Designing a minibinder against CutA

The target was the divalent-cation tolerance protein CutA: MSITVYTTAPDEKSAETLAKEIVVAKLGSCCNFWPVRTIYSWEGELRDDTEHIILIKTSKKKFDDLEKYIVKNHPYSMPAIVSFPWDDSHKPFKDWVNNND

The starting design was a helical minibinder of 94 residues: GLSREQRRLARDMLSIGRNILRKLEDEEARRELREVIEEAKRALEREEDAEAVLKAMLKVKDVFKKYLDKFTSSQSMGLHVFENRLYKFAHSLE

A model of the two together, with the target as the first chain:
Amino acid sequence: MSITVYTTAPDEKSAETLAKEIVVAKLGSCCNFWPVRTIYSWEGELRDDTEHIILIKTSKKKFDDLEKYIVKNHPYSMPAIVSFPWDDSHKPFKDWVNNND
Amino acid sequence: GLSREQRRLARDMLSIGRNILRKLEDEEARRELREVIEEAKRALEREEDAEAVLKAMLKVKDVFKKYLDKFTSSQSMGLHVFENRLYKFAHSLE
Repeated sequence: MSITVYTTAPDEKSAETLAKEIVVAKLGSCCNFWPVRTIYSWEGELRDDTEHIILIKTSKKKFDDLEKYIVKNHPYSMPAIVSFPWDDSHKPFKDWVNNND
Repeated sequence: GLSREQRRLARDMLSIGRNILRKLEDEEARRELREVIEEAKRALEREEDAEAVLKAMLKVKDVFKKYLDKFTSSQSMGLHVFENRLYKFAHSLE
């Protein structure tokens, strides 16, 4: 089963490093990353930060190893890591993602 | 010395750390966190070297990580904010 894993990084250099390492280790077949603004409230204070989103296309069987890798190598102690299962997909792309072992 | 941005980041990190310290219930975690926060505060007040402040803040991060299982979700979010500031501080030395 194919999934997309969402995570973040504090800047482009860290996003690029994680994305390259994930692909080289075959924990994901491809990664997209781009800058975003993140707005949140903590302890009554509104905060506005810049970070990057990373989307990792991979298979569900790889999630546990991917999560362990991200937790170990992420600059944050509690990185956002969320998976989304694919519903419908273009078959040649799904086959490529799932056969990248 | 520290740049204006570096001092602002360091002050924010200390403020976050003291906020967590005040609310943290585990006695051993509080004691260790207090020690490293005070060390970081003195480093900021005395030190004109950004590397010394970075080293002190990394010790604060290490204590946070050591006791992460003792944190509420709000305190864990505080660590996230701290690490964002620490990352920016560390890269200001490049």

The site on CutA combined strands and loops. The strands carried the aromatic Tyr40 and Trp42 and the charged Glu45, Arg47, Asp49 and Glu51. One loop supplied Pro75, Tyr76, Ser77 and Met78, while Pro10 and Asp11 led into a helix bearing Lys13.

Every structure and outcome here was computed, and nothing was measured in a lab. Each step mutated the running best, initially the starting design, which had no reliable placement on CutA.

1. Glu83Ile and Lys88Thr, both in binder helix 4, gave a predicted loss of affinity. Two charged side chains became neutral, branched ones. Neither design could be placed with confidence, so contacts could not explain the result, and the starting design was kept.

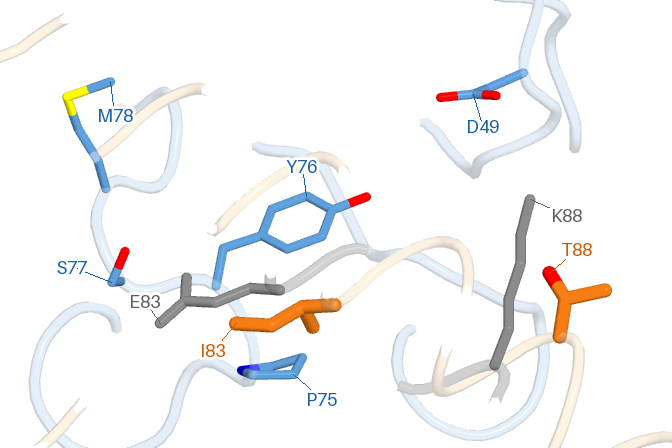
Glu83Ile and Lys88Thr, with old side chains in gray, new ones in orange, and target Asp49 and Pro75 through Met78 in blue. These views use one predicted model apiece and draw its polar contacts as dashes; the discussion ignores those that don't recur across predictions.

2. Lys61Arg in helix 3, with Arg85Tyr and Lys88Arg in helix 4, was predicted to weaken binding. Two swaps preserved a positive charge and one replaced it with an aromatic ring. The complex remained too uncertain to interpret, and the mutations were dropped.

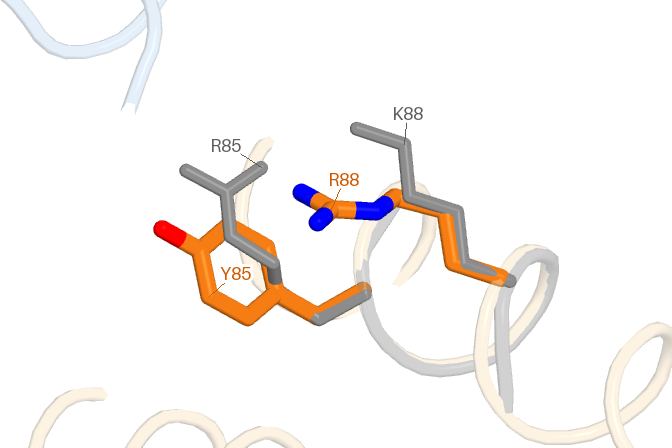
Arg85Tyr and Lys88Arg, with the old binder laid onto the new pose and no target residue near enough to draw.

3. Asn84Arg, in helix 4, was expected to enhance affinity. A defined complex emerged, in which the arginine lay against target Tyr40 and Tyr76 and formed salt bridges with target Asp49 and Glu51. Its long, positive side chain probably suited this patch of rings and acids better than a short, neutral amide. This design became the running best.

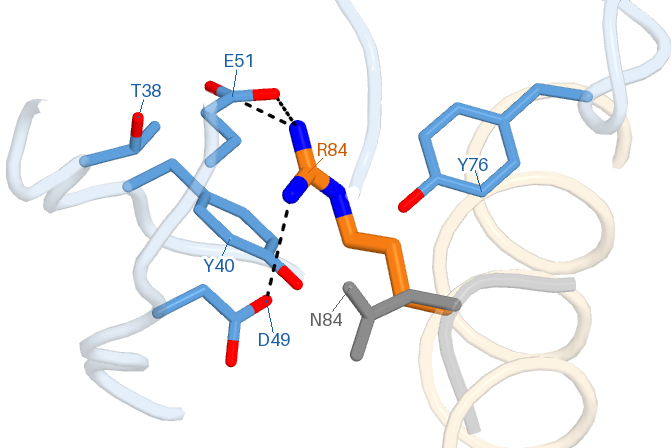
Asn84Arg with target Tyr40, Asp49, Glu51 and Tyr76.

4. With His80Arg, one helical turn away, the modelled interface deteriorated sharply. The histidine had rested against target Tyr76 and Met78. The variant had no dependable placement, leaving it unclear why arginine fared poorly in this sequence, and it was set aside.

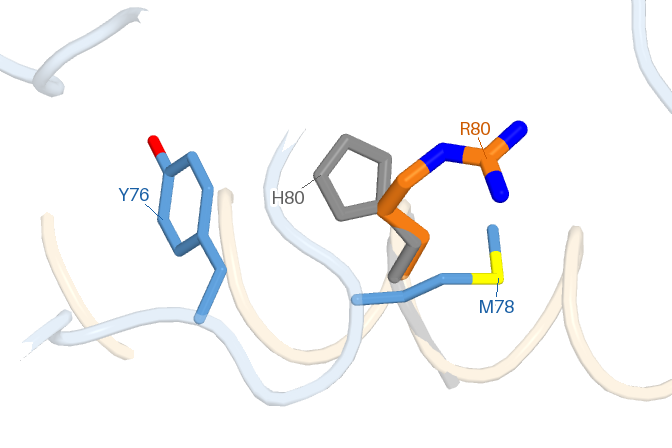
His80Arg laid onto the earlier design's pose, beside target Tyr76 and Met78.

5. Ile16Phe, in helix 1, was expected to reduce affinity. Isoleucine had touched target Trp42, and with phenylalanine the binding mode became uncertain. The larger, rigid ring may have fitted poorly beside the tryptophan, so isoleucine stayed.

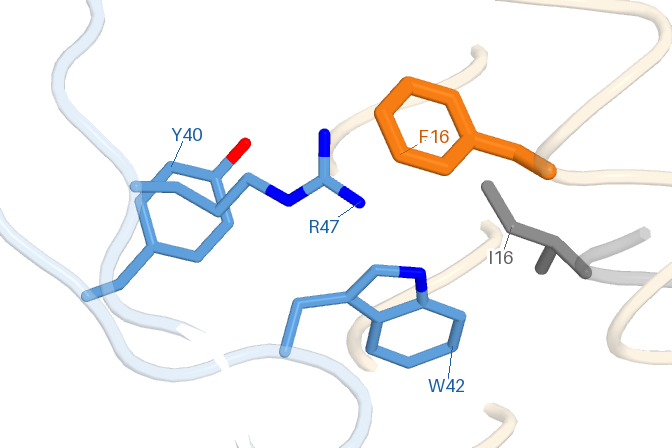
Ile16Phe with target Tyr40, Trp42 and Arg47.

6. Glu83Gln and Arg84Phe together brought a predicted loss. Binder Glu83 had contacted target Tyr76 and hydrogen bonded to the side chain and backbone of target Ser77, while binder Arg84 had paired with the two acids. The variant lacked a clear pose and was dropped. Phenylalanine cannot form salt bridges, a plausible cause, though neither mutation was tested alone.

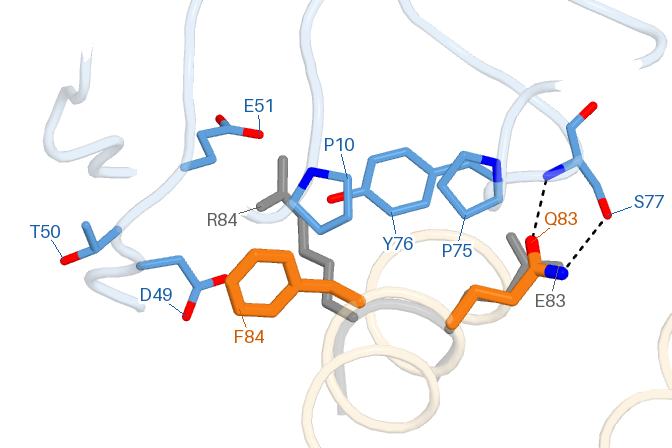
Arg84Phe and Glu83Gln with target Pro10, Asp49, Glu51, Tyr76 and Ser77.

7. Met77Phe, in helix 4, was predicted to weaken binding. Methionine had nestled against target Tyr40 and Trp42, and no trustworthy complex formed with its replacement. A flexible chain perhaps followed those rings better than another ring could. Methionine was retained.

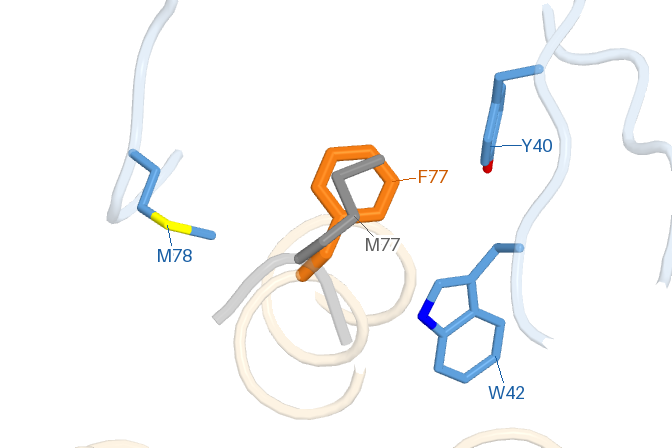
Met77Phe with target Tyr40, Trp42 and Met78.

8. Gly78Tyr, at the next position, caused a large predicted loss. Glycine had only grazed target Trp42, and the tyrosine variant could not be positioned reliably. There may have been too little room for so much bulk, and glycine stayed.

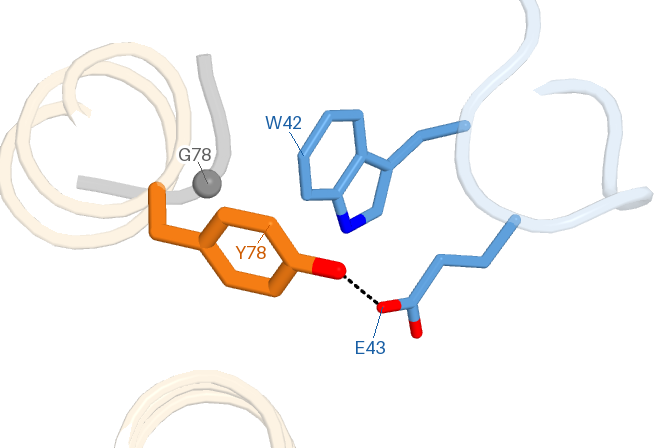
Gly78Tyr with target Trp42 and Glu43.

9. Asn19Tyr in helix 1, with Val81Gly and Glu83Asp in helix 4, was expected to reduce affinity greatly. Binder Asn19 had touched target Trp42 and Glu43, and binder Val81 had met target Tyr40, Trp42 and Arg47. Glycine would remove the valine's packing and could loosen the helix, while the shorter aspartate might not reach target Ser77. Without a credible pose these remained guesses, and all three mutations were discarded.

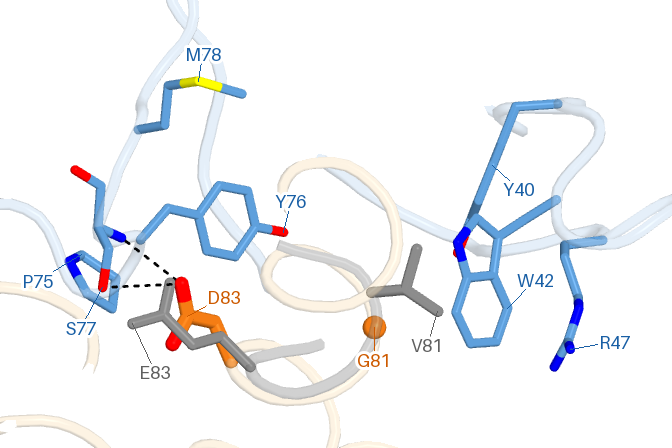
Glu83Asp and Val81Gly with target Tyr40, Trp42, Arg47, Tyr76 and Ser77.

10. Ser76Ala, His80Arg, Arg84Asp and His91Arg, all in helix 4, made the modelled interface deteriorate severely. Binder Ser76 had lacked a consistent partner, and binder His91 had only brushed target Asp11. The variant had no settled placement and was dropped. Aspartate at position 84 would probably be repelled by target Asp49 and Glu51, although its share of the loss was not isolated.

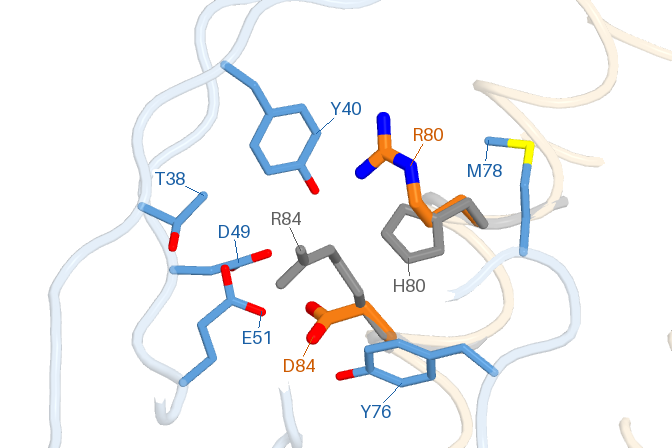
His80Arg and Arg84Asp laid onto the earlier design's pose, with target Tyr40, Asp49, Glu51, Tyr76 and Met78.

11. Asn19Lys and Lys23Gly in helix 1, together with His80Arg, were predicted to strengthen binding. Binder Arg80 kept the contact with target Tyr76 and hydrogen bonded to target Thr8 and the backbone of target Met78. Binder Lys19 stayed against target Trp42 and formed a salt bridge with target Glu45, despite the like charge of target Arg47 nearby. Position 23 lost its salt bridge to target Glu43, while binder Ser76 gained contact with target Met78. Since His80Arg alone had been a large predicted loss, its value apparently depended on one or both helix 1 mutations. All three entered the running best.

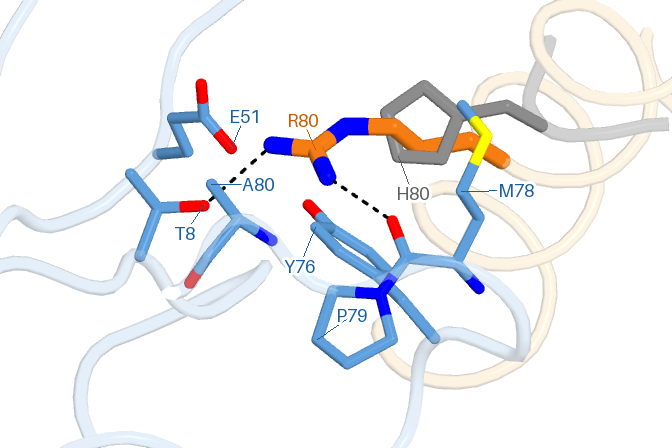
His80Arg with target Thr8, Glu51, Tyr76 and Met78.

12. Gly78Pro, Arg84Tyr and Lys88Glu produced a large predicted loss. The binder shifted, and although proline met target Trp42, tyrosine gave up the salt bridges to target Asp49 and Glu51. Glutamate lost the lysine's hydrogen bonds to target Thr50, and binder Lys19 left target Trp42 and Glu45. Removing positive charge beside an acidic strand was probably costly, and proline may have strained the helix. None was kept.

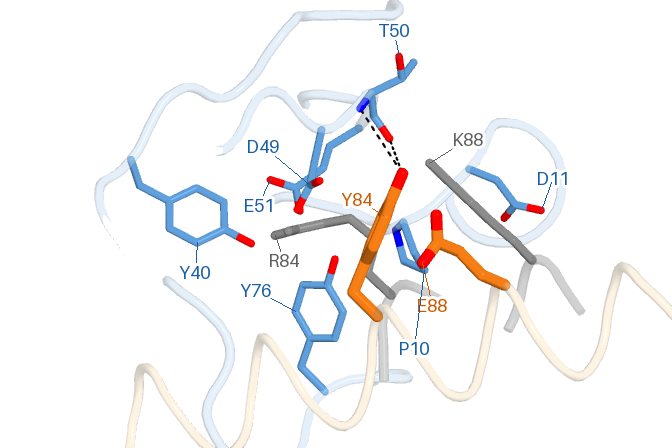
Arg84Tyr and Lys88Glu with target Pro10, Asp49, Thr50, Glu51 and Tyr76.

13. With Val81Met and Tyr87Val, both in helix 4, the modelled interface improved. Since step 11, binder Val81 had touched only target Tyr40, whereas methionine also reached target Trp42 and Arg47. Valine at 87 preserved the tyrosine's contacts with target Pro10 and Pro75. The longer reach at 81 may have outweighed losses elsewhere, including binder Ile20 against target Trp42, but the mutations were only tested together. Both were carried forward.

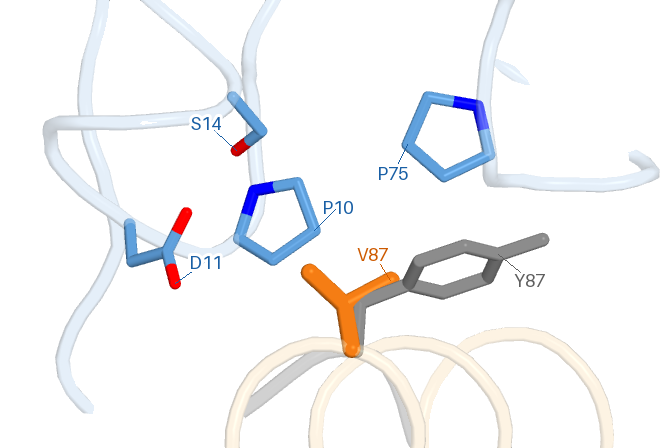
Tyr87Val with target Pro10, Asp11, Ser14 and Pro75.

14. Ser76Val, Arg80Leu and Arg85Lys were predicted to weaken binding substantially. Valine still touched target Met78 and leucine still touched target Tyr76, but the hydrogen bonds of binder Arg80 vanished. Lysine at 85 did not maintain the arginine's salt bridge to target Asp49. Hydrophobic contact seemingly could not replace these polar links, and the running best stood.

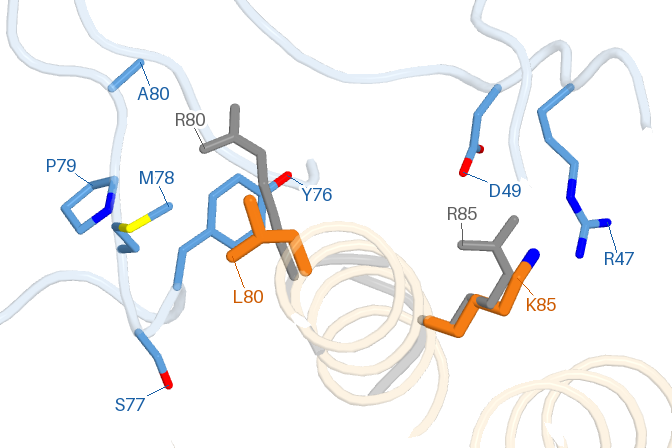
Arg80Leu and Arg85Lys with target Arg47, Asp49, Tyr76 and Met78.

15. Lys19Trp and Glu83Gln were expected to reduce affinity. Tryptophan lay against target Trp42 and hydrogen bonded to target Glu43, but the salt bridge to target Glu45 disappeared, as did the hydrogen bonds from binder Ser74 to target Trp42 and Glu43. Glutamine kept the bonds to target Ser77. The losses around target Trp42 offered one explanation, though losing the charge at 83 could also have mattered. The pair was dropped.

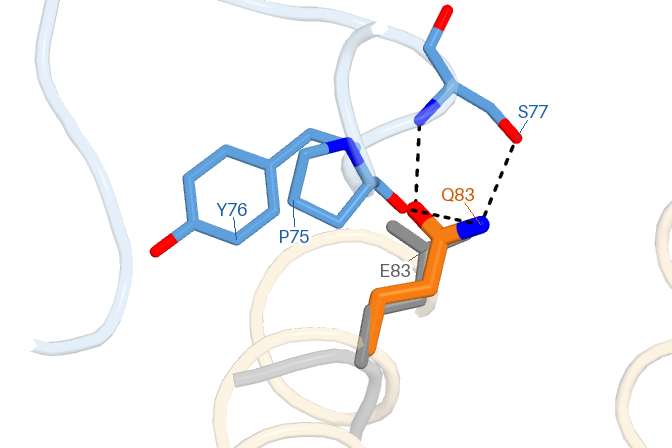
Glu83Gln with target Pro75, Tyr76 and Ser77.

16. Arg18Glu in helix 1, Phe64Leu and Leu68Phe in helix 3, and Glu94Gln at the binder's C terminus gave a predicted gain. Phenylalanine at 68 pressed against target Ser77, which leucine had only skimmed, and binder Lys65 gained a hydrogen bond to the same serine. Position 94 traded its salt bridge with target Lys13 for a hydrogen bond, while positions 18 and 64 had no lasting target contact before or after. Closer engagement of helix 3 may have helped, but no single mutation could be credited. All four were kept.

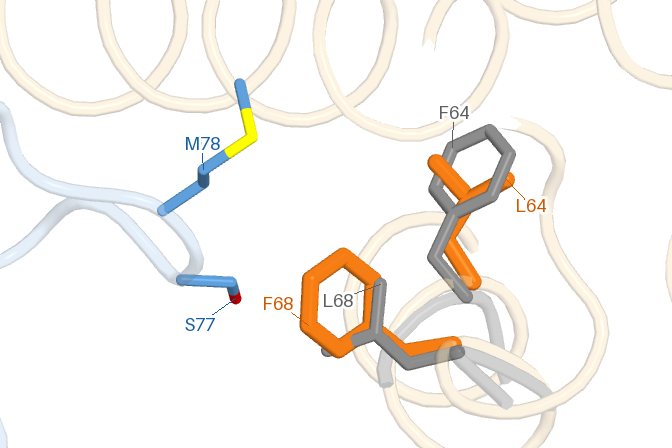
Leu68Phe and Phe64Leu with target Ser77 and Met78.

Step 16 gave the best design overall, with a confidently modelled interface and a large predicted gain over the start. It combined the mutations of steps 3, 11, 13 and 16: GLSREQRRLARDMLSIGEKILRGLEDEEARRELREVIEEAKRALEREEDAEAVLKAMLKVKDVLKKYFDKFTSSQSMGLRMFERRLVKFAHSLQ

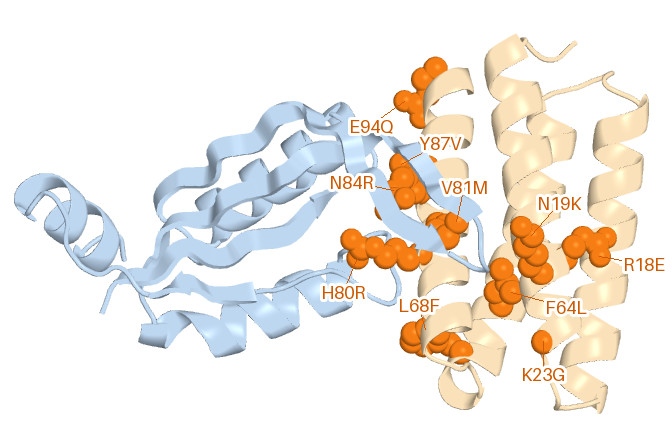
The final complex, with the target pale blue, the binder pale orange, and side chains that differ from the start as orange spheres.

For this target, the predictions favored an interface carried by helix 4, with positive side chains facing the acidic strand. The clearest preference was arginine at binder position 84, paired with target Asp49 and Glu51 and supported by binder Arg85 and Lys88. Along the target's Tyr76 to Met78 loop, they favored hydrogen bonding from binder Glu83 and Arg80, the latter only alongside the helix 1 mutations, with binder Lys65 and Phe68 also meeting target Ser77.

Around target Tyr40 and Trp42, the predictions favored nonaromatic side chains on the binder: Ile16, Met77 and Met81 for packing, a small Gly78, and Lys19 reaching target Glu45. They disfavored aromatic rings at binder positions 16, 77 and 78, along with every combination that put a ring at 19 or replaced Glu83 or Arg84.